# Design review: a minibinder against a Bacteroides DUF4377 domain-containing protein

Target sequence: MKKCLFLTTYLVVLFLTACEDNKPTFTRAAIISEDFVSPRMKYPAEVEFEGDRRGSETSPNEYDVYQKFTAKNAFGVKSSYVYKIHMVYKSGDWTDVNSWTYDSLIIEEISTGEQHKYNSPTD

Starting binder sequence: QSFLEALRRFVAEGTKDKEKNLRKEERRARELAEELGDEEPFSEEEKREIKEFMEELGFSRERIERVRSAREAILAMKEYLREKRAQ

The predicted pose of the binder on its target:
């Protein structure tokens, strides 16, 4: 029957979708990197990323990402920043920030050159 | 999964007040937006589909007409969700 064949095909598609590809890519790393940066700012909800993320896959499952963003500085004034992060995909759902880690995050306030450095998400 | 489907899921999760799922669906929608070209103008068919969805949500014609790309669509949905949470 046409409906039985359709249902079987539909179930196969649903099963394949449930095994969704979690392979890390630069785009996926770049999306996640913003979630490592925002919490480091005094006002995380006011962080505005410029969207021109640069970098590359430096080794399998490892990515360098850098991007400019604006955020409020220690004086509560909007300032321009750039971050550079070396990220590592561990395992699991790529959309989960806990599937990733990093061993280097540098955030620099452009106007002053002041840098803050972190060696892990729990640092 | 199409960008519209991802956008619909993002908004749906945002209205359920489940922050973890909201972030996951936003990330999926952003990936699909990148694949389309974040700032690429929508095709006429995409414009029609996005317009219909935004009308379902109650957007004004003026707000709908300002949305011409996947990046702008995601930003509009984030604004919508902030407005809903403020109520």

All structures and binding effects described here were computed, and none was measured.

## Lys24→Asp and Arg27→Gln

The first variant removed two positive charges from binder helix 2 and added a negative one. The starting design had no reliable pose, so neither old residue had assignable contacts. Basically, the edits pushed predicted binding downward. The pose remained uncertain, and the starting design stayed the current lead.

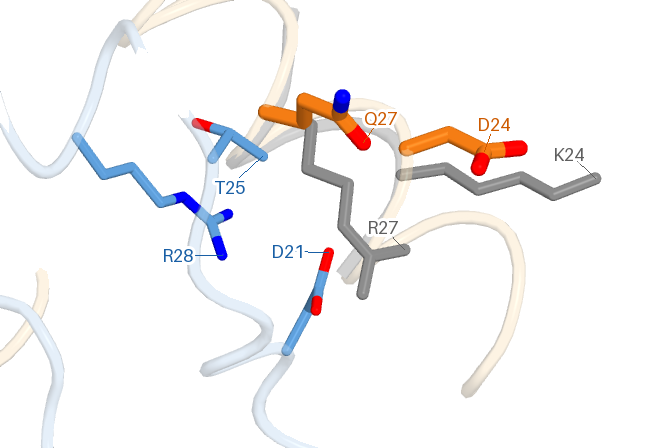
Lys24→Asp and Arg27→Gln, with the old binder laid onto the new pose, showing old side chains in gray, new ones in orange and target Asp21, Thr25 and Arg28 in blue. The close-ups each come from a single predicted structure, whose polar contacts are dashed; the discussion ignores those that don't recur across predictions.

## Lys24→Leu, Arg30→Ile and Glu34→Arg

These edits made two basic helix 2 positions hydrophobic and reversed the charge of a third position, none with known partners. The variant was predicted to bind worse than the current lead and was dropped. No dependable pose emerged to explain why.

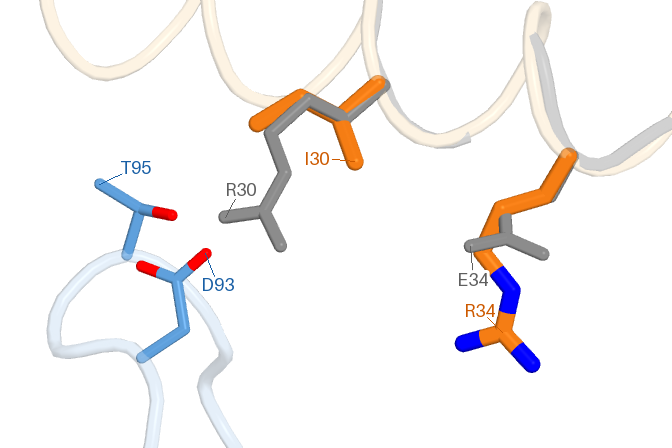
Arg30→Ile and Glu34→Arg near target Asp93 and Thr95, with the old binder laid onto the new pose.

## Arg71→Val

In binder helix 5, Arg71, which had no defined contacts, became a small, branched valine. This variant was expected to lose affinity and was set aside. Its placement was too uncertain to suggest a cause.

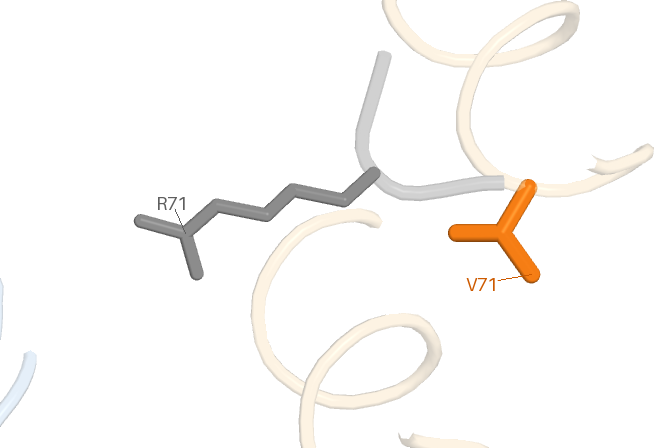
Arg71→Val, with the old binder laid onto the new pose and no target residue close enough to draw.

## Arg28→Phe

An aromatic ring replaced the charge of binder Arg28, another helix 2 residue without an established partner. With this edit, the target was predicted to find the binder a looser partner. Docking stayed unresolved, and the current lead stood.

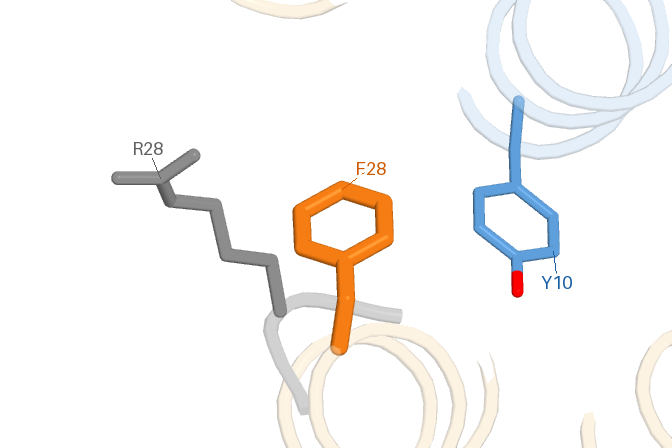
Arg28→Phe near target Tyr10, with the old binder laid onto the new pose.

## Arg28→Phe and Arg71→Tyr

Both binder arginines, still without assignable contacts, became aromatic. Grafting the pair onto the current lead loosened its modelled grip. No trustworthy contacts accounted for the loss, and neither edit was kept.

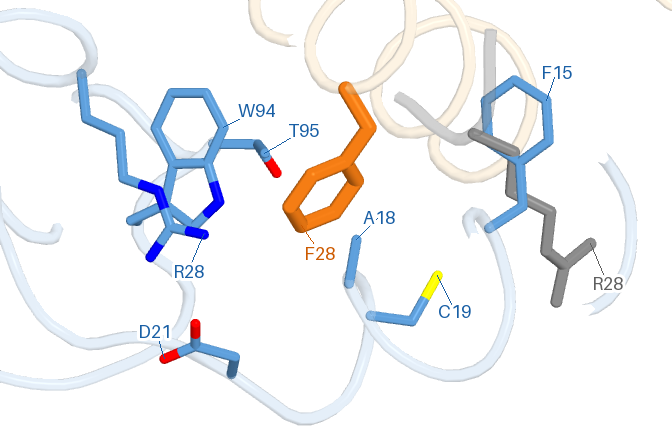
Arg28→Phe near target residues including Phe15, Arg28 and Trp94, with the old binder laid onto the new pose.

## Glu34→Ile

Binder Glu34, in helix 2 and with no known partner, became a hydrophobic isoleucine. This single edit pushed predicted binding sharply upward, and the variant became the current lead.

The binder now took a defined pose, with Ile34 resting against target Thr27, Ile31 and Arg53. The methyl group of threonine, the isoleucine side chain and the aliphatic stem of arginine can together form a nonpolar patch. Isoleucine probably covered it without the cost of stripping water from a charge. That reading also fitted the earlier variant with arginine here, although it carried other edits.

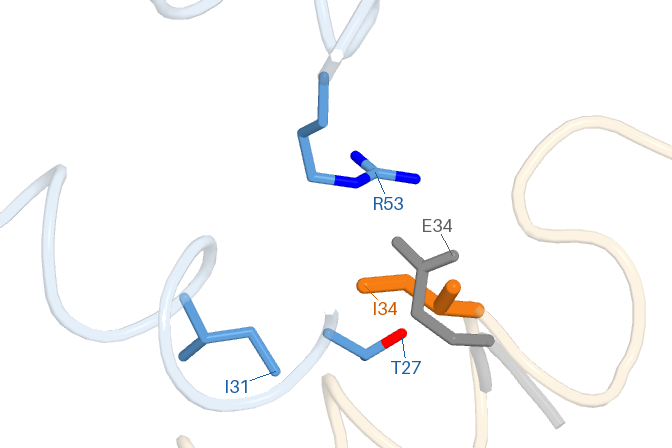
Glu34→Ile beside target Thr27, Ile31 and Arg53.

## Arg27→Gln and Arg71→Met

Two binder arginines became neutral. Arg27 had lain against target Ile31, Ile32, Trp94 and Thr95, formed a salt bridge with Asp35 and hydrogen-bonded to the Thr95 backbone. Arg71 had hydrogen-bonded to the backbone of target Phe49 and Glu50.

The variant bound far worse in the prediction and was discarded. The defined pose disappeared, plausibly because glutamine could not form the salt bridge and methionine could not donate side-chain hydrogen bonds. The two effects could not be separated.

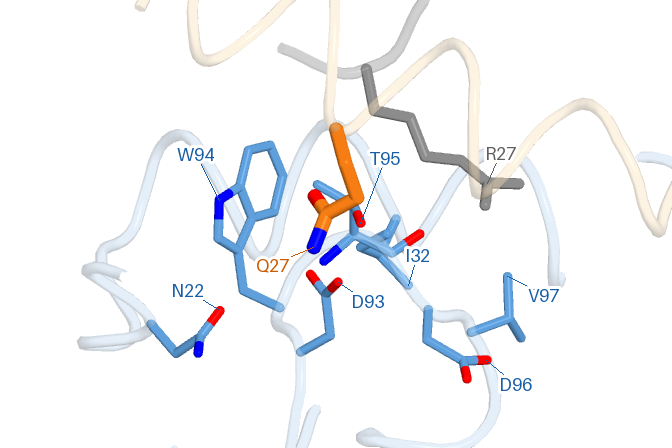
Arg27→Gln laid onto the earlier design's pose, near target residues including Ile32, Trp94 and Thr95.

## Ser43→Thr and Glu83→Lys

These edits changed a binder loop residue and a helix 5 residue, neither in steady contact with the target. The variant was expected to keep roughly the affinity of the current lead. The new side chains also found no lasting partners, which probably explained the tolerance, and they were not carried forward.

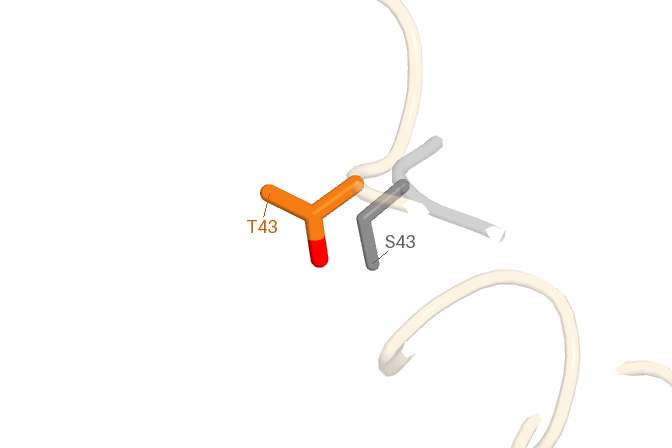
Ser43→Thr, with no target residue near enough to draw.

## Glu31→Arg

This edit reversed the charge of binder Glu31 in helix 2, which had leaned on target Arg28 and Trp94 and formed a salt bridge with that arginine. With it engineered in, the target was predicted to find the binder a far looser partner. No reliable pose survived, most likely because a bulkier, repelling side chain had replaced an attracting one. Glu31 was retained.

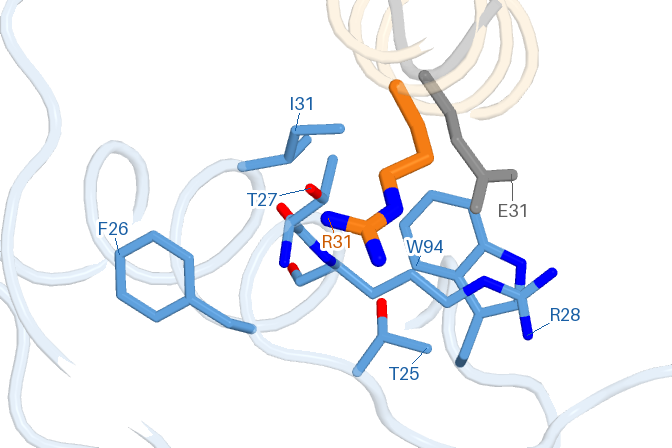
Glu31→Arg laid onto the earlier design's pose, near target residues including Arg28, Ile31 and Trp94.

## Arg27→His and Glu31→Arg

The same reversal came with a histidine at binder position 27, altering the partners of both target Arg28 and Asp35. Grafting these edits onto the current lead greatly loosened its computed grip, and both were rejected. The pose again became uncertain. Histidine, shorter than arginine and mostly neutral, may have cost another salt bridge, but Glu31→Arg alone had sufficed for a large loss.

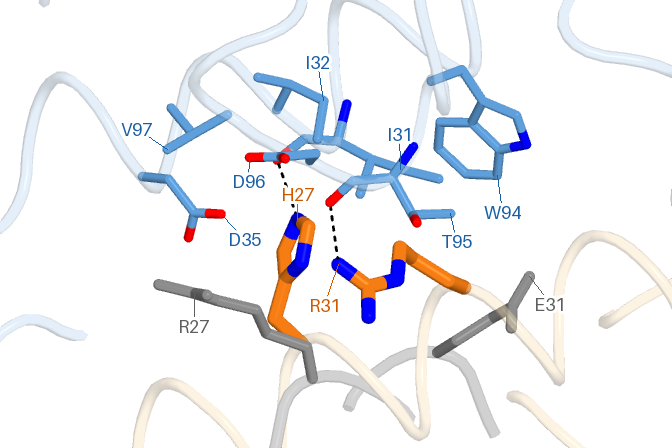
Arg27→His and Glu31→Arg with target residues including Ile31, Asp35 and Trp94.

## Arg30→Lys and Ile74→Leu

Both edits were conservative. Binder Arg30 in helix 2 had touched target Ile31 and paired with target Glu34, while Ile74 in helix 5 had no steady target contact. Together they pushed predicted binding upward, and the variant became the current lead.

Lys30 kept both interactions, though it sat near the like charge of target Arg53, and Leu74 stayed off the interface. Binder Arg27 lost its contact with target Ile32, and binder Arg28 its salt bridge with target Glu20. These changes did not explain the gain.

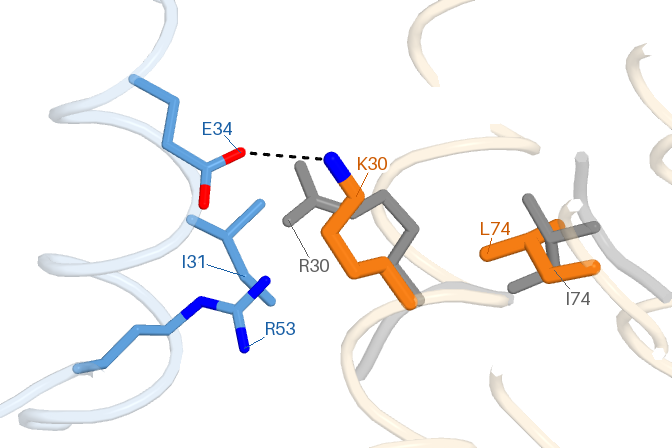
Arg30→Lys and Ile74→Leu, shown with target Ile31, Glu34 and Arg53.

## Arg27→Glu and Glu31→Asp

One edit reversed the charge of binder Arg27, which had engaged target Ile31, Asp35, Trp94 and Thr95. The other shortened binder Glu31, which had engaged target Arg28, Ile31 and Trp94. The variant was predicted to bind far worse and was dropped. It had no settled pose. Repulsion between Glu27 and target Asp35 was a likely cause, although the shorter reach of Asp31 may have contributed.

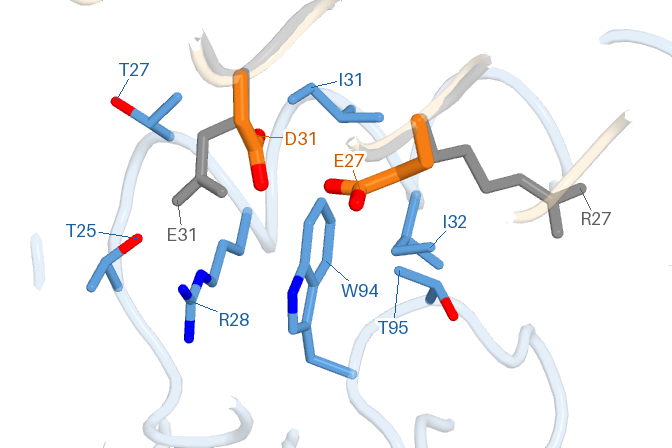
Arg27→Glu and Glu31→Asp laid onto the earlier design's pose, near target residues including Arg28, Ile31 and Trp94.

## Glu55→Arg, Leu75→Lys and Met77→Leu

These edits changed one residue in binder helix 3 and two in helix 5, none of which had consistently touched the target. The variant was expected to gain affinity and became the current lead. The new residues made no steady target contacts either. Added positive charge might have suited the largely acidic site, but no single edit could be credited.

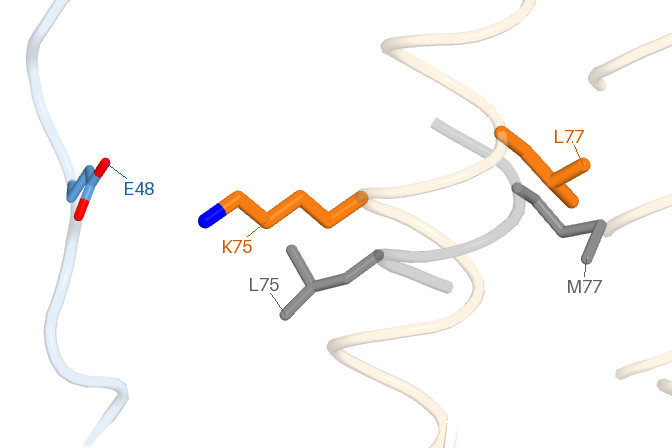
Leu75→Lys and Met77→Leu, shown with target Glu48.

## Phe10→Tyr and Lys51→Arg

Binder Phe10 in helix 1 gained a hydroxyl, and Lys51 in helix 3 became another basic residue. Neither had held a target contact. With both engineered in, the target was predicted to find the binder a tighter partner, so this became the current lead. Tyr10 and Arg51 also lay outside the interface, leaving the improvement unexplained.

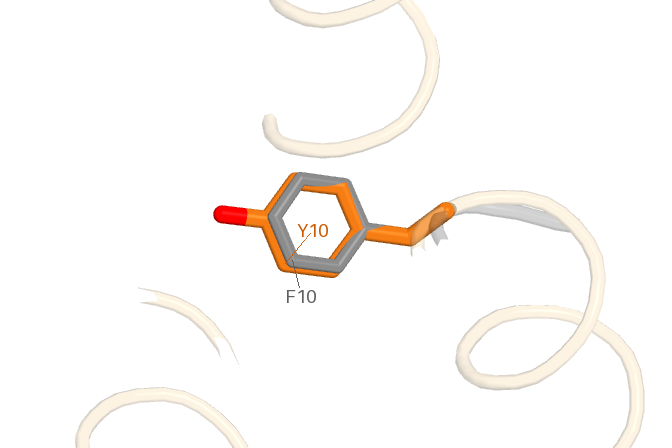
Phe10→Tyr, with no target residue within drawing distance.

## Glu31→Asp and Arg71→Asn

Two binder side chains were shortened. Glu31 had contacted target Arg28 and Trp94, and Arg71 had rested on target Glu50 while bonding to the backbone there and at Phe49. Grafting the edits onto the current lead loosened its predicted grip, and they were not kept.

Asp31 preserved the packing and salt bridge, whereas Asn71 lost touch with the target. Binder Asp38 also lost its bridge to target Arg53, while binder Lys24 gained contact with target Asp96. The contacts pointed to position 71 as the likelier cause, though the variant did not isolate it.

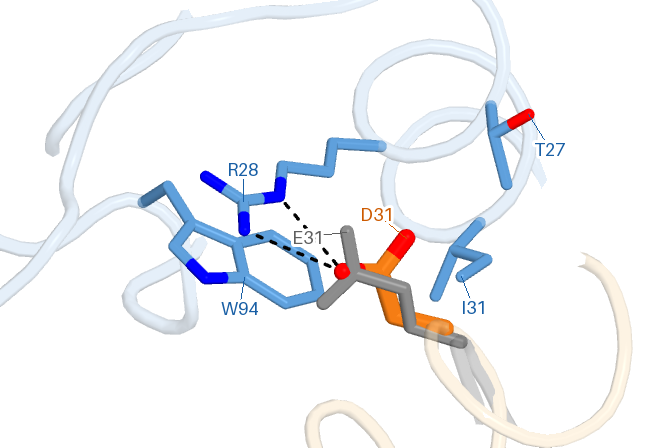
Glu31→Asp beside target Thr27, Arg28, Ile31 and Trp94.

## Lys20→Leu and Arg27→Ala

Two basic residues in binder helix 2 became nonpolar. Lys20 had paired with target Asp96, and Arg27 with target Asp35 while also contacting Ile31, Trp94 and Thr95. Basically, the edits pushed modelled binding downward, and the current lead stood.

Leu20 only grazed Asp96. Ala27 still met Trp94 and Thr95 but lacked the salt bridge, backbone hydrogen bond and Ile31 contact. These losses probably outweighed a new contact between binder Lys24 and target Asp96.

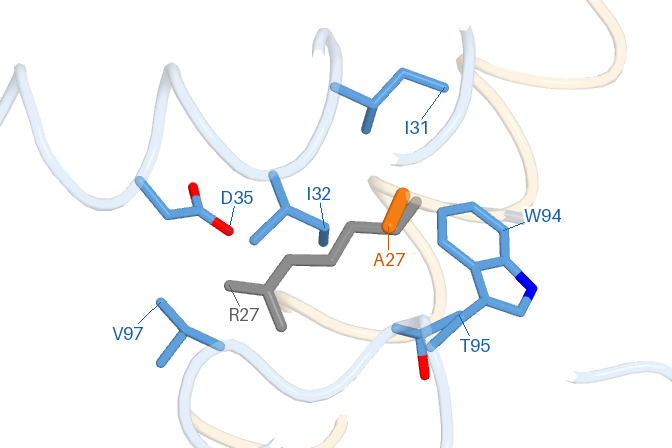
Arg27→Ala with target residues including Ile31, Asp35, Trp94 and Thr95.

## The final design and what the predictions favored

The best design carried Phe10→Tyr, Arg30→Lys, Glu34→Ile, Lys51→Arg, Glu55→Arg, Ile74→Leu, Leu75→Lys and Met77→Leu. It had a confidently modelled interface and was predicted to bind far better than the start.

Final binder sequence: QSFLEALRRYVAEGTKDKEKNLRKEERRAKELAIELGDEEPFSEEEKREIREFMRELGFSRERIERVRSAREALKALKEYLREKRAQ

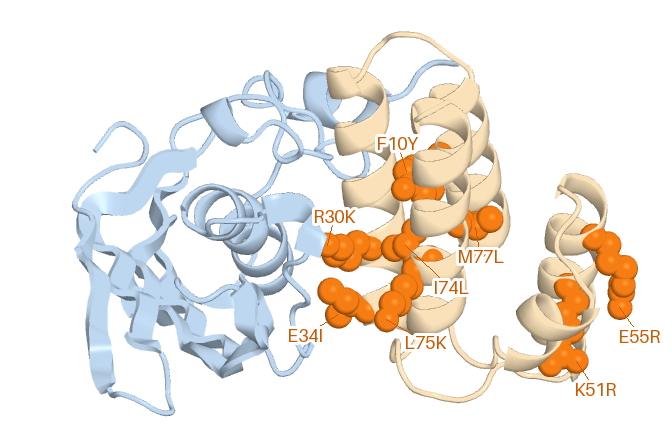
The final complex, with the target pale blue, the binder pale orange and side chains that differ from the start as orange spheres.

The predictions favored an interface built on binder helix 2, with a hydrophobic residue at position 34 against target Thr27, Ile31 and Arg53. Complementary charges surrounded it. Binder Arg27 paired with target Asp35 while lying across Trp94 and Thr95, and an acid at binder position 31 met target Arg28. Binder Lys20 paired with target Asp96, binder Lys24 and Arg28 with target Asp93, and binder Lys30 with target Glu34. Beyond that helix, binder Asp38 met target Arg53, and the long hydrogen-bond donor Arg71 reached the backbone of target Phe49 and Glu50.

The clearest thing to avoid was a positive charge at binder position 31. Every variant replacing binder Arg27 or Arg71 was also predicted to bind worse, although most carried other edits. Some changes away from the interface accompanied predicted gains, but they offered no clear rule for choosing side chains.